# Substitutions in a minibinder against a Bacillota histidine phosphatase family protein

The target is a histidine phosphatase family protein from Bacillota.

Target sequence: MTVFLIRHGRTLANEQHLYCGSTDLPLSRAGREALANRPPIDVGTARFITSGMRRCNETLALLFGDVPYEVVRDFREIDFGAFEMKSYEMLRDDPAYQAWLSRDPEISPPPGGESGAEMTRRVLAAYKAVEGRKENTVIVTHGGVIAAIMASLFPEEGKNRYRWQPKPGEGYAITGGAYSAIP

Starting binder: MKKIETLDELRDFLVDNIDLLSKKGKEKILKLLEEIDDPEKDLKAIRIYFDDEVMIDPIMDFFEKNKK

All structures and binding effects here come from computation, not from measurement.

## Round 1: I48P, F50Y, D52I

The predicted verdict on I48P, F50Y and D52I is improved binding, so this variant becomes the parent. In the binder's central loop, P48 rests against target P105, where isoleucine only grazed L101, and the ring at 50 moves from target Y162 to W100. In helix 3, D52I gives up a salt bridge to target R7. Better loop packing may outweigh that loss, though no substitution is tested alone.

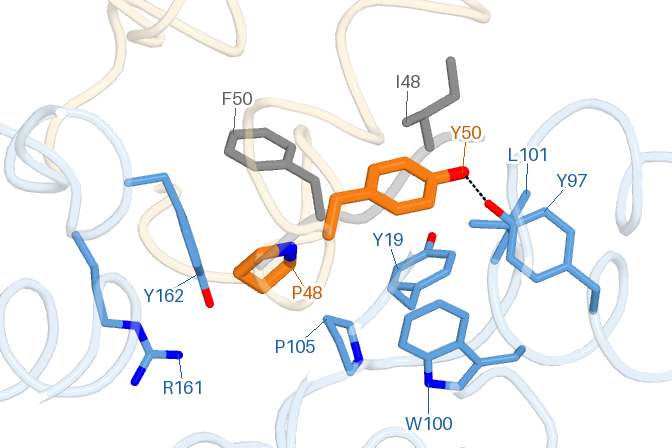
F50Y and I48P near target W100, P105 and Y162, with old side chains gray, new ones orange and target residues blue. Dashes in these pictures mark polar contacts in a single prediction; only those that persist from model to model count as bonds in the text.

## Round 2: E40K, Y49P, I52M

Making E40K, Y49P and I52M is predicted to favor binding, and all three carry forward. Binder K40 gains a salt bridge to target E156. P49 trades tyrosine's hydrogen bonds to target E106 and R161 for nonpolar contact with W100 and L101. The longer, flexible M52 packs against target Y162, which isoleucine hardly reached.

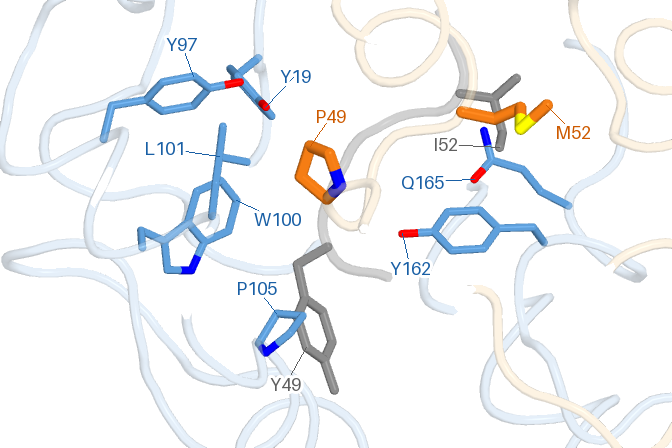
Y49P and I52M near target W100, L101 and Y162.

## Round 3: L7M, Y50V, E53F

With L7M, Y50V and E53F in place, the modelled target is engaged far worse than by the parent, which stays. Binder Y50 had fitted among target I78, F80, P105, G116 and R161 and hydrogen-bonded to E106. Valine, short and without a hydroxyl, keeps only I78 of these, a likely cause. F53 also swaps a salt bridge to target R7 for packing on P168, while M7 keeps leucine's partners.

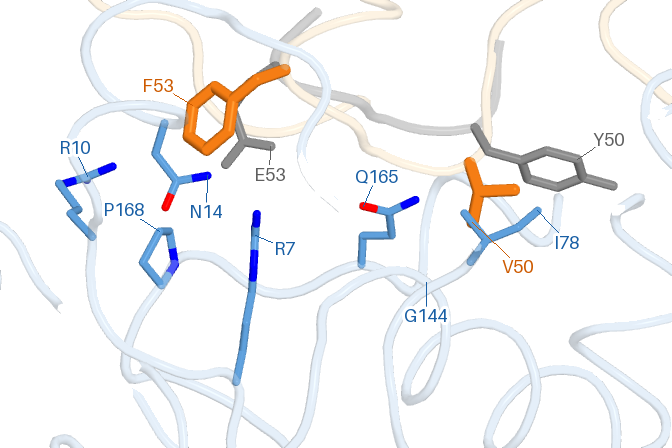
Y50V and E53F near target R7, I78 and P168.

## Round 4: L7I, M52I, V54P

With L7I, M52I and V54P, predicted binding weakens, and the parent is kept. Binder I7 still meets target Y162 and R163, but I52 loses Y162. Valine at 54 covered target H17, L18 and Y19, whereas proline reaches only Y19. Lacking a backbone NH, proline may also disturb helix 3.

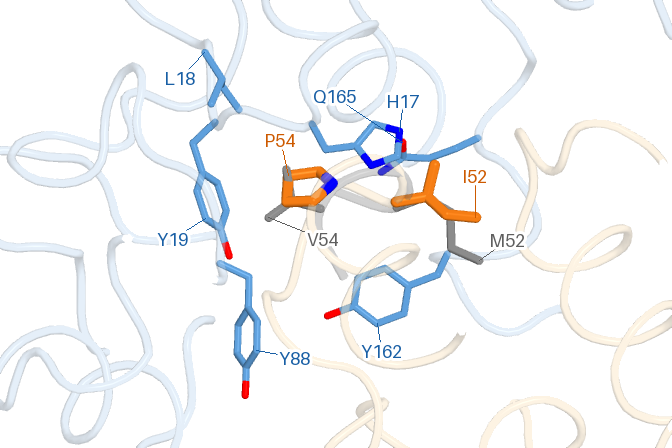
V54P and M52I near target H17, L18, Y19 and Y162.

## Round 5: E35S, D38L, D51E

Applied to this binder, E35S, D38L and D51E are predicted to be highly detrimental and are dropped. In the parent, E35 and D38 make backbone hydrogen bonds with target R163, and D51 sits against target Y19. The variant has no reliable bound model, so its contacts cannot explain the result.

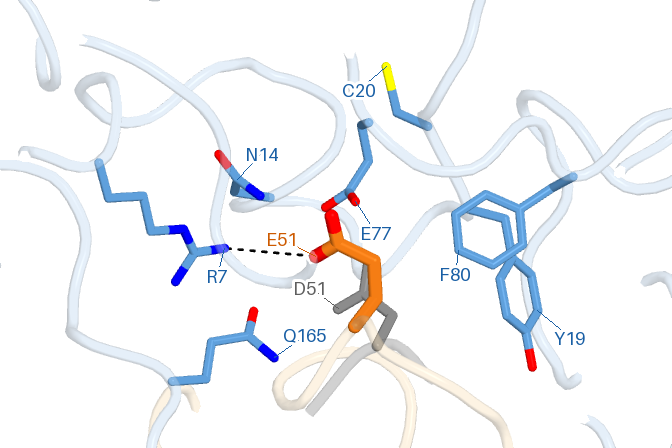
D51E near target R7, Y19 and F80.

## Round 6: E5Q, P39Y, K65Q

The computed verdict on E5Q, P39Y and K65Q is greatly reduced binding, leaving the parent unchanged. No convincing complex emerges. Glutamine cannot keep binder E5's salt bridge to target R10, and tyrosine may be too bulky where P39 lies against target K159 and R163. Removing K65's charge near target R92 is not enough to compensate.

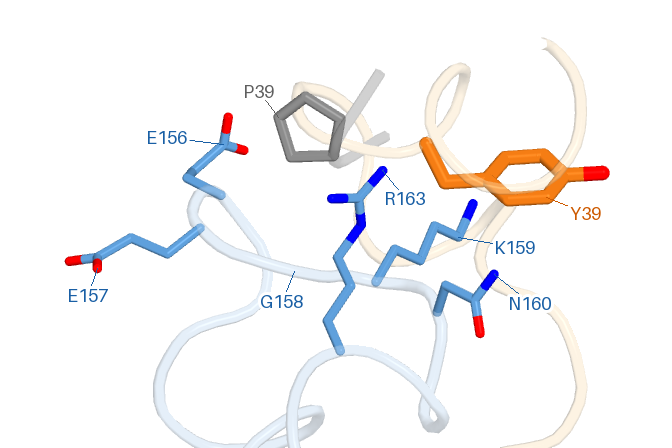
P39Y laid onto the parent's pose, near target K159 and R163.

## Round 7: P39Y, K40E, R47Q

Introducing P39Y, K40E and R47Q is predicted to strongly disfavor binding, so the parent stands. The binder cannot be placed with confidence. K40E would turn the salt bridge with target E156 into repulsion, while R47 had only brushed target L101 to D104. P39Y is shared with round 6, which makes it a suspect.

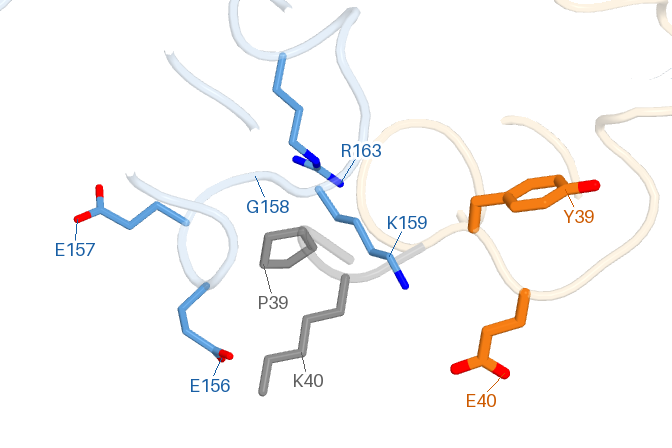
P39Y and K40E laid onto the parent's pose, near target E156, K159 and R163.

## Round 8: L7I, P39G, P58A

With L7I, P39G and P58A in place, the target is predicted to be engaged better, giving a new parent. Binder I7 and A58 keep their predecessors' partners, and G39 only skims the target. Salt bridges from binder E9 to target K167 and from E53 to target R7 disappear. The contacts don't explain the gain, though replacing proline at 58 may steady helix 3.

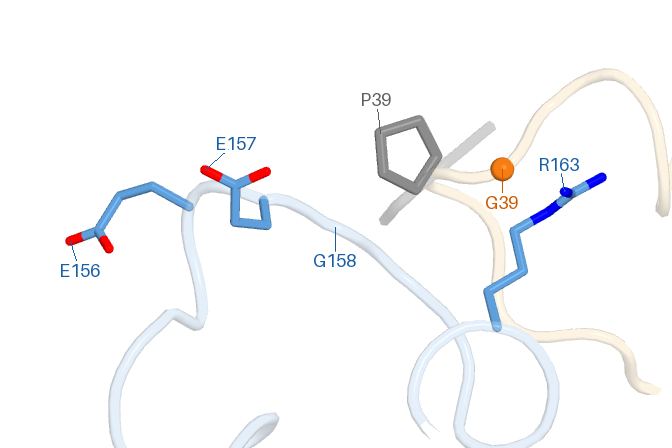
P39G near target G158 and R163.

## Round 9: D51G, M52I, V54P

With D51G, M52I and V54P, modelled binding weakens sharply, and none is kept. Binder G51 has no side chain to lay against target Y19, and P54 loses valine's contact with target Y88. I52 does reach target Y162 here, but Y50's backbone hydrogen bond to that residue goes. The segment's geometry may be suffering.

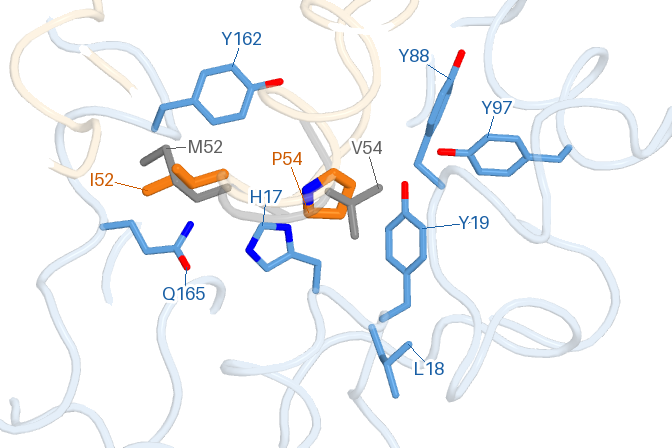
V54P and M52I near target Y19, Y88 and Y162.

## Round 10: E5D, R47G, V54P

Applied to the parent, E5D, R47G and V54P are predicted to be detrimental and are discarded. The binder shifts on the target. D5 hydrogen-bonds to target H17, G47 makes a backbone bond with Y162, and P54 covers H17 to Y19 but leaves Y88. Binder Y50 loses target F80, P105 and its backbone bond to Y162, which may cost more than the new contacts return.

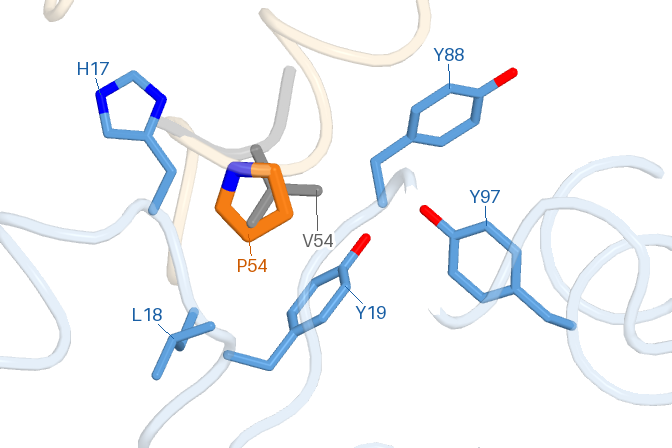
V54P near target H17, L18, Y19 and Y88.

## Round 11: L30E, D38N, D51G

The predicted verdict on L30E, D38N and D51G is much weaker binding, so the parent remains. No dependable pose is found. Binder L30 and D38 had no stable target partners, so any harm there may involve the fold, such as charge replacing a hydrophobic residue in helix 2. D51G again removes the side chain that meets target Y19.

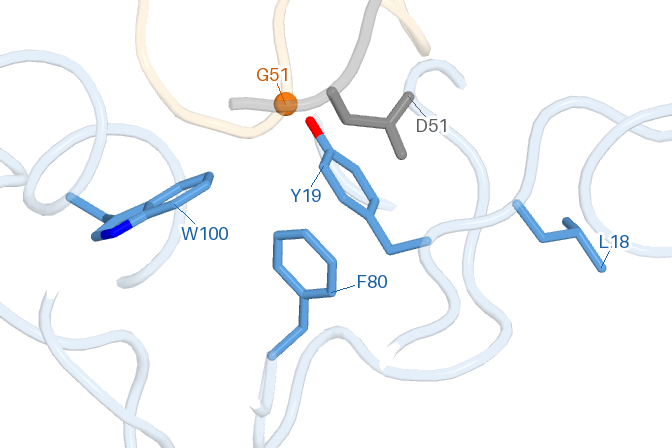
D51G near target Y19, F80 and W100.

## Round 12: Y50D, M52E, E53L

Placing Y50D, M52E and E53L in the binding region is predicted to disfavor binding, and they go no further. Binder D50 forms a salt bridge with target R161 but loses I78, F80, G116 and tyrosine's hydrogen bonds. E52 gives up packing on target Y162, while L53 adds N14 to its H17 contact. Charge seems a poor replacement for the ring and the methionine.

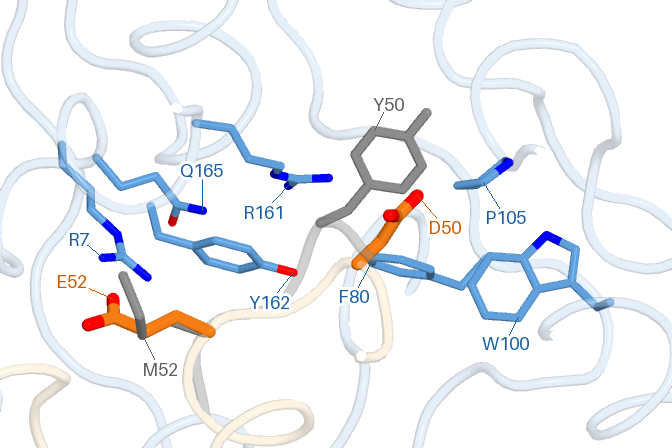
Y50D and M52E near target F80, W100, R161 and Y162.

## Round 13: D51V, E53K, M55P

With D51V, E53K and M55P in place, predicted engagement is far worse than the parent's, and the set is rejected. In the parent, these positions meet target Y19, H17 and Y162, respectively. The variant has no trustworthy pose, but proline could distort helix 3, and K53 would bring positive charge toward target R7.

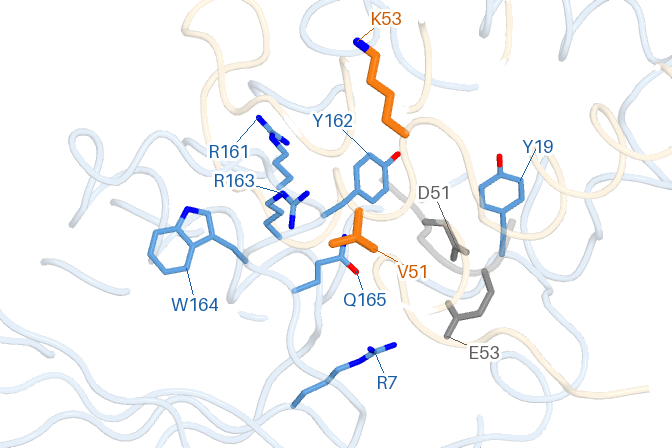
E53K and D51V laid onto the parent's pose, near target R7, Y19 and Y162.

## Round 14: I36D, K41L, P48W

With I36D, K41L and P48W, computed binding weakens, so the parent holds. Binder D36 loses a backbone hydrogen bond with target R163, and L41 loses a faint contact with N160. W48 packs on target L101 and P105 but lacks proline's Y97 contact and backbone bond to Y162. Loop shape may matter more here than added bulk.

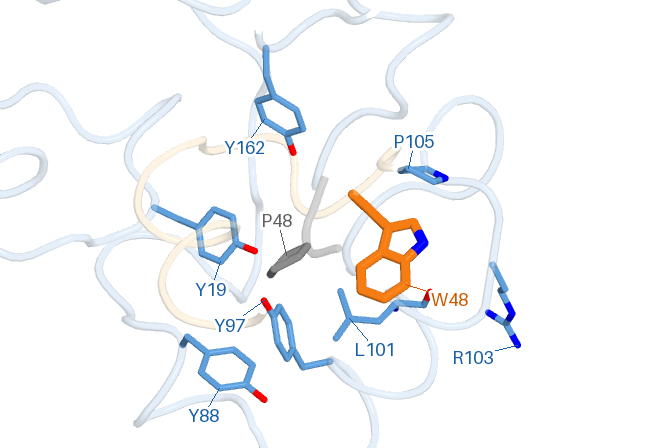
P48W near target Y97, L101, P105 and Y162.

## Round 15: E5D, T6D, K31E

Applied to this binder, E5D, T6D and K31E are predicted to be beneficial and are adopted. D5, whose predecessor only grazed target R10 and K167, hydrogen-bonds to H17, and binder K3 packs there too. D6 scarcely meets target K167, and E31 has no stable partner. Extra negative charge may suit this basic surface, though E5D also appeared in round 10's weaker variant.

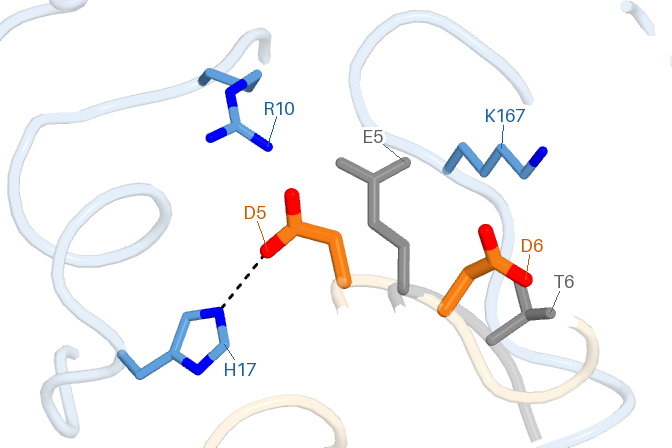
E5D and T6D near target R10, H17 and K167.

## Round 16: S22T, D38N, V54P

The modelled verdict on S22T, D38N and V54P is greatly reduced binding, and the parent is retained. No credible complex is found to explain it. Binder S22 and D38 had little or no target contact, whereas V54 packed against target Y19 and Y88. Every variant carrying V54P loses ground, though always alongside other substitutions.

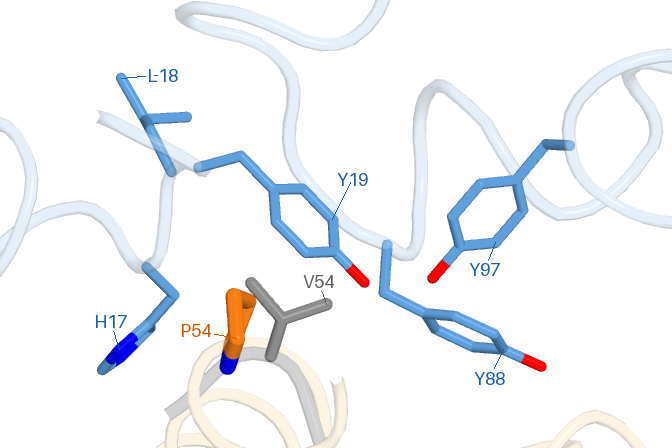
V54P near target Y19, Y88 and Y97.

## What the predictions favor

The best design comes from round 15 and combines the substitutions of rounds 1, 2, 8 and 15. It is predicted to bind far better than the start, with a confidently modelled interface.

Final binder: MKKIDDIDELRDFLVDNIDLLSKKGKEKILELLEEIDDGKKDLKAIRPPYDMEVMIDAIMDFFEKNKK

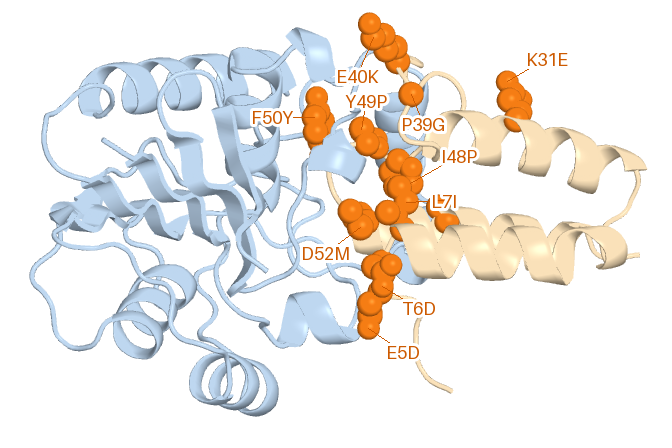
The whole final complex, target pale blue and binder pale orange, with side chains that differ from the start as orange spheres.

The predictions favor tyrosine at binder position 50. Its ring fits among target I78, F80, W100, P105, G116 and R161, and it hydrogen-bonds to E106. The best design precedes it with compact prolines at 48 and 49 and follows it with D51 against target Y19.

In helix 3, the models favor nonpolar side chains: M52 and M55 on target Y162, V54 on Y19 and Y88, and A58 on Y88. Acidic residues suit the edges, with binder D5 and D57 bonding to target H17, D8 pairing with R163 and D61 with R92.

Since substitutions always came in groups, the warnings are inferences. The predictions argue against shrinking binder Y50, replacing D38, D51 or E53, putting tyrosine at 39, and introducing proline at 54 or 55.